# Mutating a minibinder against a Natronorubrum DUF7344 protein

The target is a DUF7344 domain-containing protein from Natronorubrum, possibly a single domain of it.

Target sequence: MSLQRDTLEPETVYSLLANRVRGYLLSYLSATNRTTVPEAARRIANWQREATATTFESDRTAVLVQLIHNHLPRLSQYDIVEYDRTTEEITPGSNFEAVAPYVSDLEISVDHQ

Starting minibinder: SLKKLLKAYLIFFLEDEEQPEEVKDDDEVKEELKKLVENPNVTVKDAKKFFTKFYKKYPELQEYFYQFIIKELDKIENQ

The predicted pose of the binder on its target:
Amino acid sequence: MSLQRDTLEPETVYSLLANRVRGYLLSYLSATNRTTVPEAARRIANWQREATATTFESDRTAVLVQLIHNHLPRLSQYDIVEYDRTTEEITPGSNFEAVAPYVSDLEISVDHQ
Amino acid sequence: SLKKLLKAYLIFFLEDEEQPEEVKDDDEVKEELKKLVENPNVTVKDAKKFFTKFYKKYPELQEYFYQFIIKELDKIENQ
């Protein structure tokens, strides 16, 4: 059986990381090895409030909707993350290591607060 | 809160450029949700009706998303 991480195209990785929410999520997951949808939504919302005026009024609920309906399905499709829909846990998937160099190139500083 | 959740979905439908094109082009869905957000007397029942209609219209969207939003609405109703 072919492993998807061995065939993941760099062009696809750049496209996935072009979205800043996905970039932050993967950077956070790299630092923590595990998070949950509510925690990730809170961290991203705080980061967006501090980092950019264009999403200054973004709140945790808005990010949560984006994670559930766009980002987690898209990242799971490529096995970059594993998402347990029952526990809402997010962990590195089988292709996470293949994207790790690109994530470190983003230079996104994740805050533990 | 019900209004915060509905606003989050309205923002998502209006601003997410990565959603499927058929959903992006569906002005009826956006107008319907906007009316719910603007209704000061909106109820959980109103919201459930909207999301049930939406996911029946787009059955290719995952059943998980429908179950997710119904569960969130139930939490609000039971508070």

All structures here are computer models, and the binding effects are predicted from them rather than measured.

## Alanine 8 to proline and phenylalanine 65 to tyrosine

This candidate is a poorer predicted binder than the starting design, which remains the current lead. The binder's Ala8 originally rests against target Thr61 and Ala62, and its Phe65 against target Ile68, His69 and Pro73. The mutant cannot be placed reliably. Proline may distort the first helix, or the added hydroxyl may fit badly, but the two effects cannot be separated.

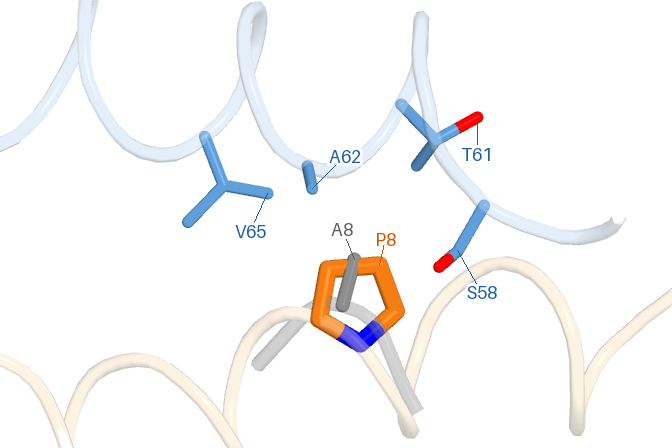
Alanine 8 to proline near target Ser58, Thr61, Ala62 and Val65, with the old side chain gray, the new one orange and target residues blue. These views use one predicted model apiece and draw its polar contacts as dashes; the discussion ignores those that don't recur across predictions.

## Tyrosine 9 to methionine and aspartate 16 to glutamate

Predicted binding is much weaker, and no dependable binding position emerges. In the current lead, Tyr9 lies against target Val65 and His69 and hydrogen-bonds to the histidine, while Asp16 hydrogen-bonds to target Asn70. Methionine lacks the ring and hydroxyl, and glutamate moves the acidic group outward. Either could matter.

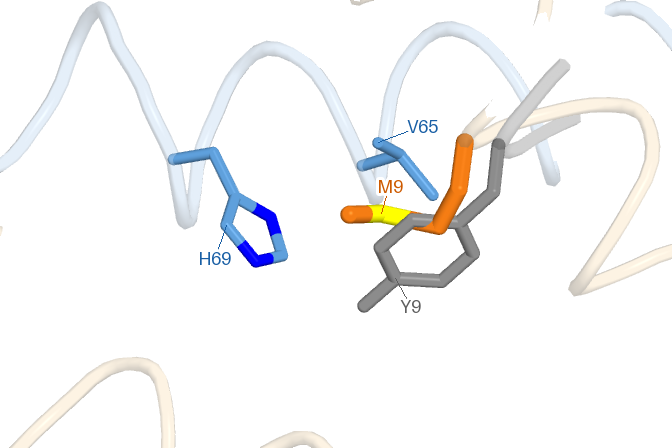
Tyrosine 9 to methionine beside target Val65 and His69.

## Glutamate 18 to glutamine

The predicted effect is negative. The binder's Glu18, in a loop, forms salt bridges with target Arg22 and Arg74 and a hydrogen bond with Asn70. The mutant's placement is uncertain, but glutamine keeps roughly the same shape without the charge, suggesting that these arginines favor an acidic partner.

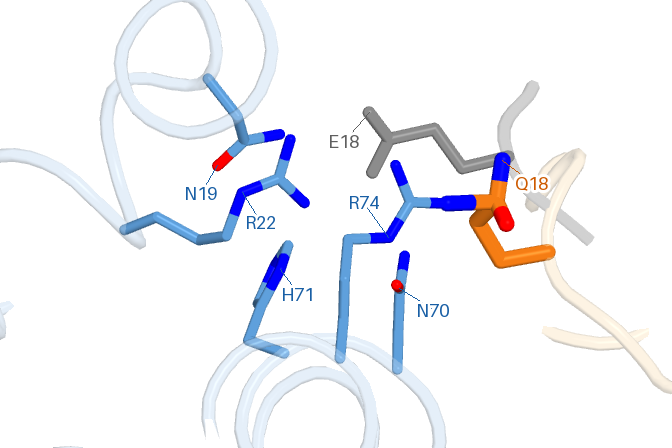
Glutamate 18 to glutamine among target Asn19, Arg22, Asn70, His71 and Arg74.

## Tyrosine 9 to arginine

This mutation is predicted to diminish binding sharply, and the model finds no convincing arrangement. Because it comes alone, it shows that binder position 9 is sensitive. Tyrosine probably suits target Val65 and His69 by combining a flat packing surface with a well-placed hydroxyl, which a flexible, charged arginine cannot reproduce.

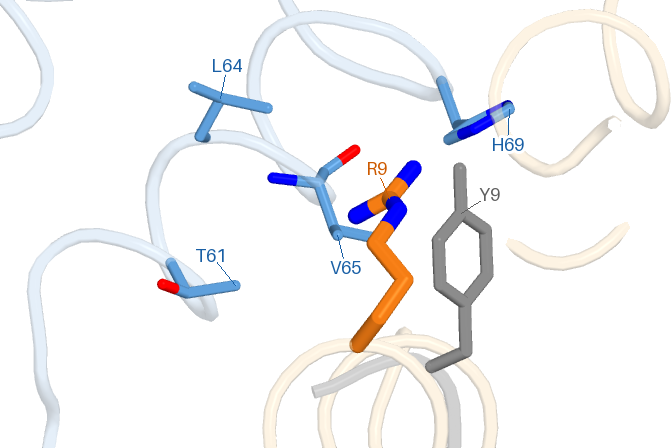
Tyrosine 9 to arginine, overlaid on the earlier design's pose, near target Thr61, Leu64, Val65 and His69.

## Tyrosine 9 to lysine and tyrosine 64 to glutamate

The result is a far poorer predicted binder, with no trustworthy placement. Besides losing Tyr9, the binder gives up Tyr64, which sits in its fifth helix, touches target Ile68, Tyr83 and Arg85, and hydrogen-bonds to Tyr83. Glutamate could in principle pair with the arginine, but the accompanying mutation obscures its effect.

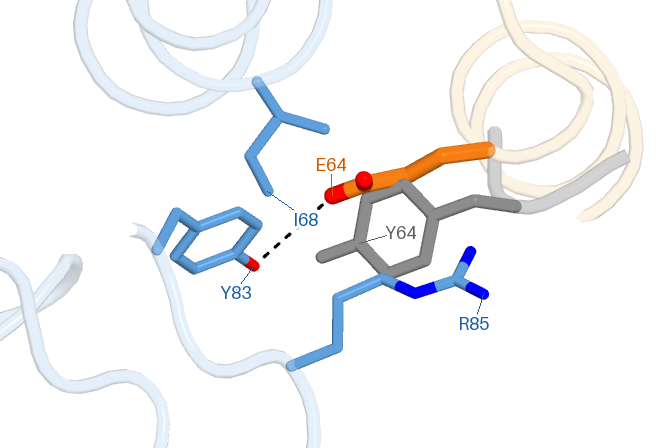
Tyrosine 64 to glutamate near target Ile68, Tyr83 and Arg85.

## Phenylalanine 68 to leucine

Predicted binding is weaker. Phe68, also in the binder's fifth helix, covers target Leu64 and Ile68. With leucine, the binder shifts and the side chain meets target Val37, Ile68 and Tyr83. Some contacts appear elsewhere, but the hydrogen bond from binder Asp16 to target Asn70 breaks. The larger ring may help hold the original alignment.

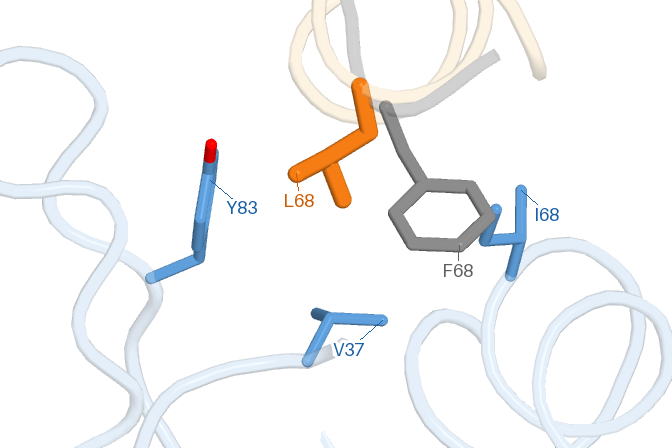
Phenylalanine 68 to leucine near target Val37, Ile68 and Tyr83, with the old binder overlaid on the new pose.

## Phenylalanine 12 to tyrosine and glutamine 62 to histidine

Predicted binding is essentially unchanged, so the current lead stays. Phe12, in the binder's first helix, touches target Val65, Gln66, His69 and Asn70, whereas tyrosine reaches only Val65 and His69. Neither residue at binder position 62 makes a lasting contact. The contacts with Gln66 and Asn70 may therefore be dispensable at position 12.

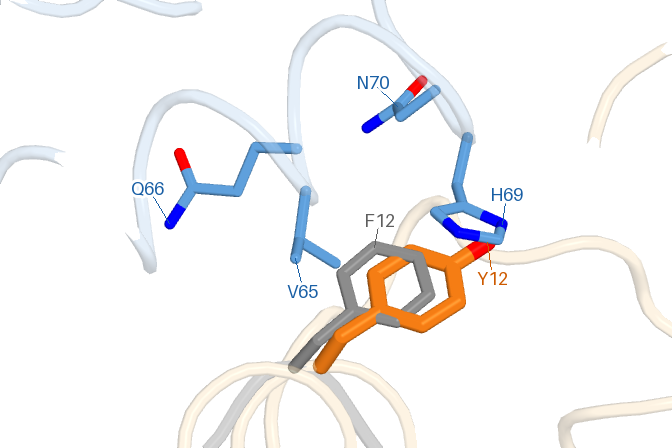
Phenylalanine 12 to tyrosine beside target Val65, Gln66, His69 and Asn70.

## Phenylalanine 12 to leucine

This mutation is predicted to boost binding greatly, and the candidate becomes the current lead. Leucine keeps the contacts with target Val65, Gln66 and His69 but releases Asn70, against which binder Asp16 now settles. Several contacts disappear elsewhere, so the contacts alone do not explain so large a gain. A smaller hydrophobic side chain may fit this helical surface more comfortably than a ring.

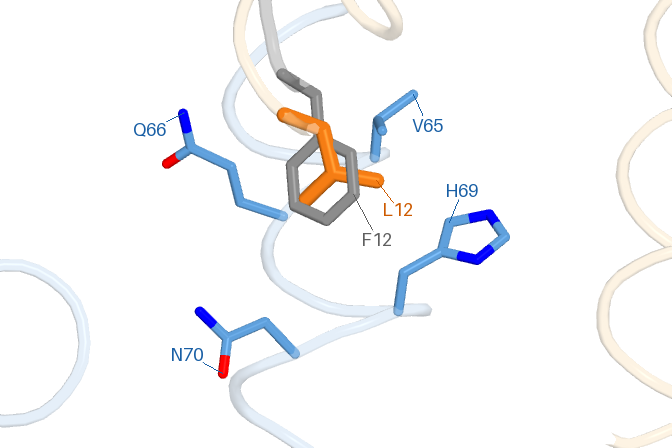
Phenylalanine 12 to leucine beside target Val65, Gln66, His69 and Asn70.

## Phenylalanine 65 to glutamate

Against the new lead, the predicted effect is negative. The binder's Phe65 spans target Ile68, His69 and Pro73. Glutamate touches only His69, to which it hydrogen-bonds, and binder Ile69 loses its own contact with that histidine. A polar bond apparently cannot make up for uncovering the nonpolar residues on either side.

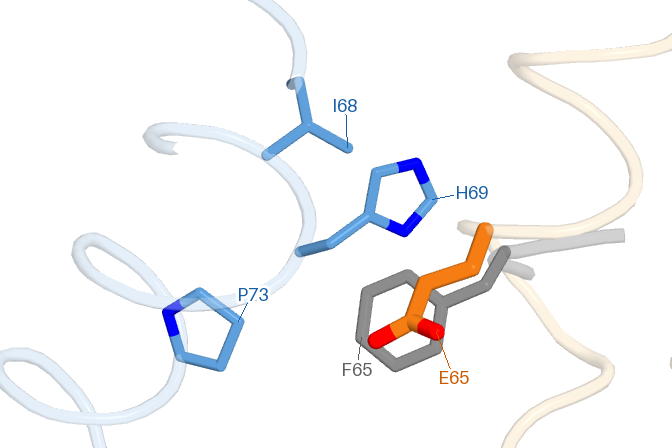
Phenylalanine 65 to glutamate facing target Ile68, His69 and Pro73.

## Tyrosine 9 to leucine and tyrosine 64 to histidine

Predicted binding is far weaker, and the binder's position is unresolved. The mutations remove the hydroxyls of two binder tyrosines, which hydrogen-bond to target His69 and Tyr83 respectively. Every candidate lacking Tyr9 fares badly, whether the replacement is charged or hydrophobic, so this outcome says little about histidine at position 64.

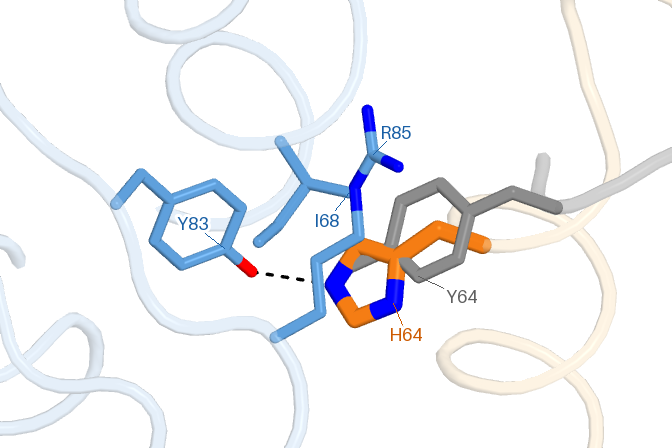
Tyrosine 64 to histidine near target Ile68, Tyr83 and Arg85.

## Isoleucine 11 to valine and glutamate 18 to arginine

This candidate is a poorer predicted binder. Binder position 11 only grazes the target with either residue. Arginine at position 18 lies against target Asn70, Pro73 and Arg74 but forfeits the salt bridges to Arg22 and Arg74, which binder Glu17 takes over. Charge reversal is the likelier cause, consistent with the glutamine result, though valine may contribute.

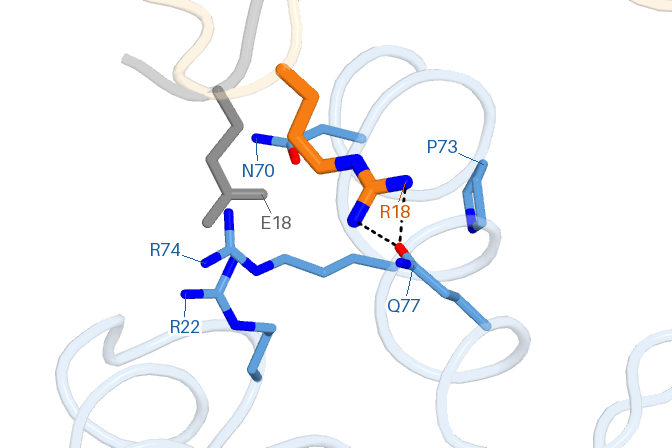
Glutamate 18 to arginine among target Arg22, Asn70, Pro73, Arg74 and Gln77.

## Lysine 71 to arginine

The predicted effect is neutral, and the mutation is not kept. Neither side chain at this position in the binder's fifth helix engages the target consistently. Exchanging one positive residue for another here leaves the contacts as they were.

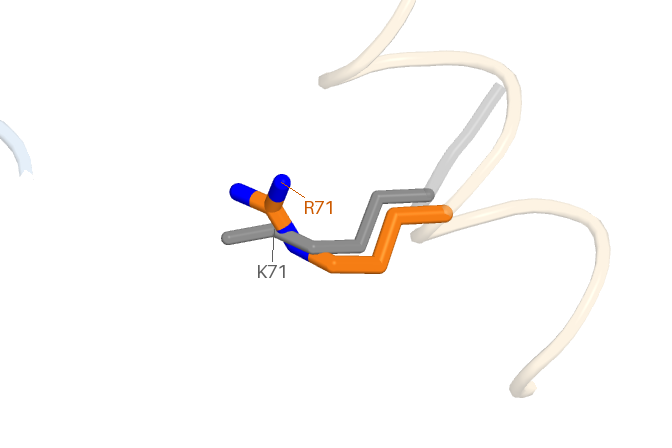
Lysine 71 to arginine, with no target residue near enough to show.

## Phenylalanine 65 to isoleucine

Predicted binding is much weaker. Isoleucine retains target His69 but loses Ile68 and Pro73. The binder also shifts, separating its Asp16 from target Asn70 and its Leu12 from Gln66. Hydrophobic character alone is evidently insufficient here, and the reach of the flat phenyl ring seems to matter.

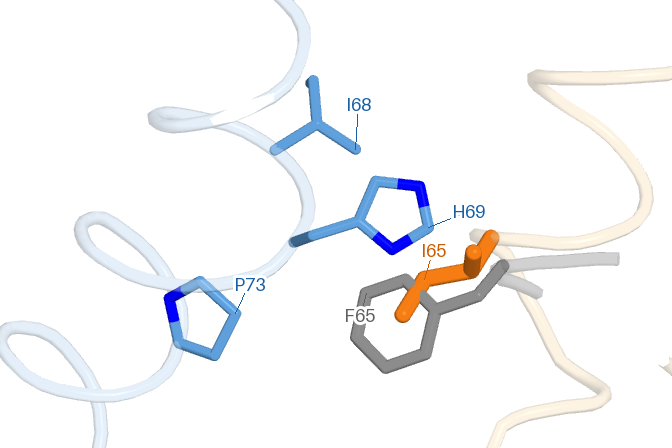
Phenylalanine 65 to isoleucine facing target Ile68, His69 and Pro73.

## Leucine 5 to phenylalanine and phenylalanine 65 to histidine

Together these mutations are predicted to diminish binding. Binder position 5 brushes target Thr61 before and after. His65 touches target His69 and hydrogen-bonds to the backbone of Ile68, but no longer rests on Ile68 or Pro73. That echoes the losses with glutamate and isoleucine, although the pairing prevents firm attribution.

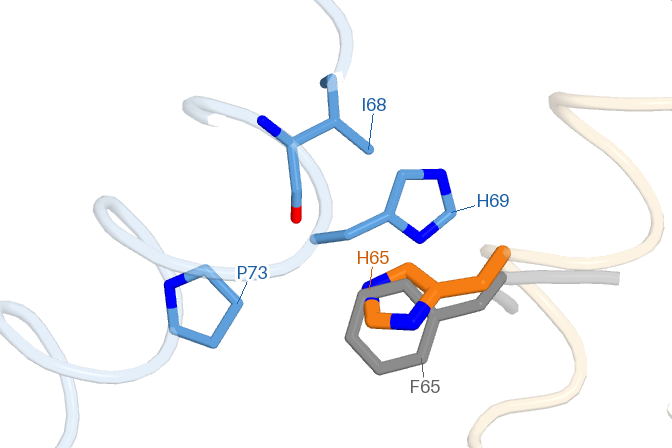
Phenylalanine 65 to histidine facing target Ile68, His69 and Pro73.

## Lysine 34 to arginine and glutamine 62 to aspartate

This candidate is a better predicted binder and becomes the current lead, carrying both mutations forward. Binder position 34 has no persistent target contact either way. The loop residue Gln62, which by now hydrogen-bonds to target Arg85, gives way to an aspartate that forms a salt bridge with it. Binder Tyr64 also gains packing against target Tyr83. The charge pair plausibly explains the gain, but is not tested alone.

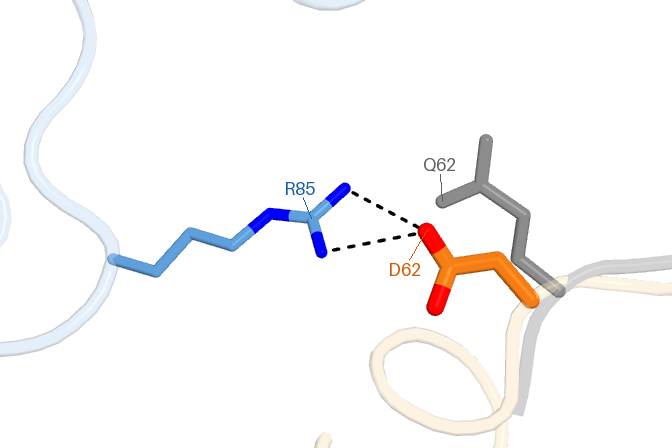
Glutamine 62 to aspartate beside target Arg85.

## Lysine 4 to glutamate and glutamate 60 to lysine

The predicted effect is negative. In the current lead, Lys4 lies against target Glu57 and Ser58 and forms a salt bridge with Glu57. Glutamate loses these contacts and merely skims target Thr61. Binder position 60 makes no regular contact in either form, which points toward the lost salt bridge as the cause.

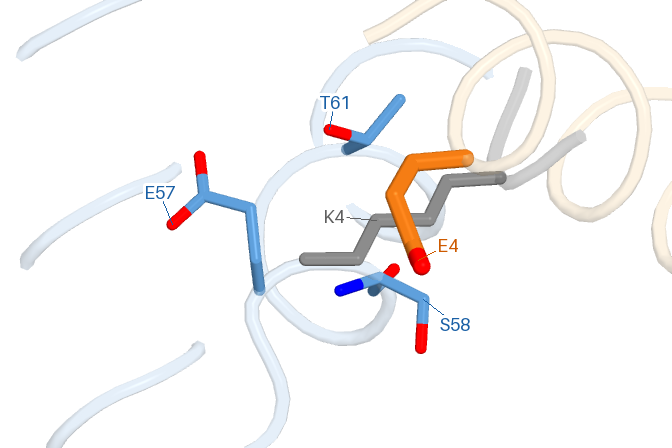
Lysine 4 to glutamate near target Glu57, Ser58 and Thr61.

## Glutamate 22 to aspartate and lysine 35 to serine

Predicted binding stays about level, and neither mutation is retained. These positions belong to the binder's second and third helices and hold no steady contact with the target before or after, which probably explains the tolerance.

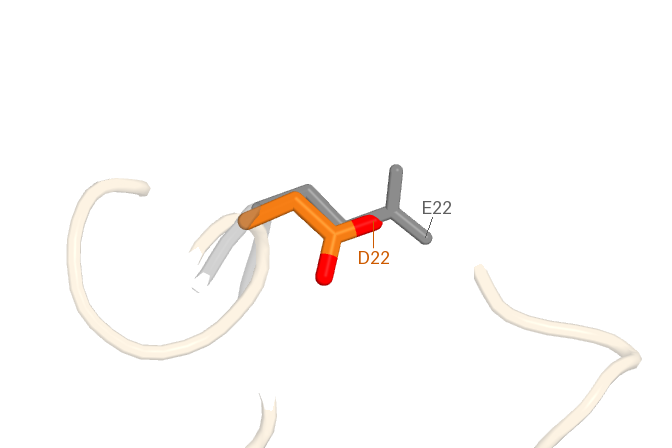
Glutamate 22 to aspartate, with no target residue within drawing range.

## Glutamate 60 to lysine and lysine 71 to arginine

This candidate is a comparable predicted binder, so the current lead stands. Neither binder position engages the target steadily, although contacts rearrange around its Asp16 and Glu18. Since Arg71 alone has little effect, Lys60 appears harmless too, strengthening the inference that the earlier loss comes from replacing Lys4.

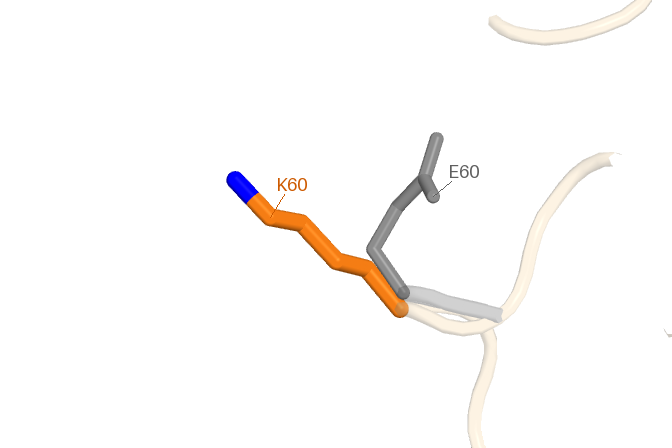
Glutamate 60 to lysine, with no target residue close enough to appear.

## The resulting design

The best design carries three mutations: phenylalanine 12 to leucine, lysine 34 to arginine and glutamine 62 to aspartate. Its predicted binding is far stronger than that of the starting design, and its interface is modelled with confidence.

Final sequence: SLKKLLKAYLILFLEDEEQPEEVKDDDEVKEELRKLVENPNVTVKDAKKFFTKFYKKYPELDEYFYQFIIKELDKIENQ

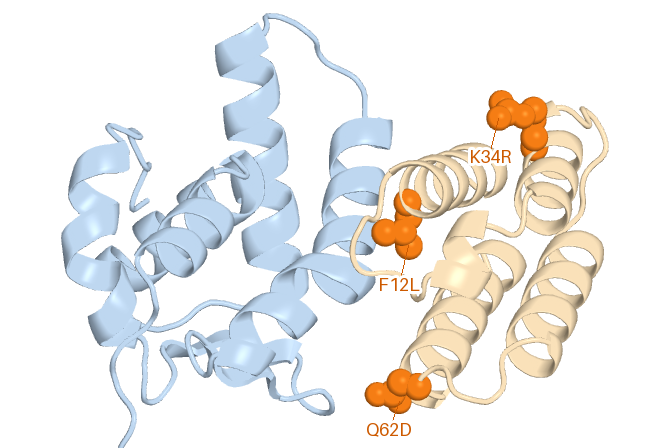
The final complex, with the target pale blue, the binder pale orange and side chains that differ from the start as orange spheres.

## What this target wants from a binder

The predictions favor close packing along the target helix bearing Leu64, Val65, Ile68 and His69. From the binder's first helix, Tyr9 supplies a ring and a hydrogen bond, while position 12 does better with leucine than phenylalanine. From the fifth helix, Phe65 spans target Ile68, His69 and Pro73, and Phe68 covers target Leu64 and Ile68. Binder Ala8 and Tyr64 also contact the target, but their replacements appear only in pairs, leaving their requirements less certain.

Around this core, the models prefer complementary charges: an acidic binder residue at 18 for target Arg74, probably another at 62 for target Arg85, and probably a basic one at 4 for target Glu57.

The predictions argue against replacing binder Tyr9, shrinking Phe65 or Phe68, trading the packing of Phe65 for a hydrogen bond, or removing the negative charge at 18. Mutations confined to positions without target contacts offer little predicted gain.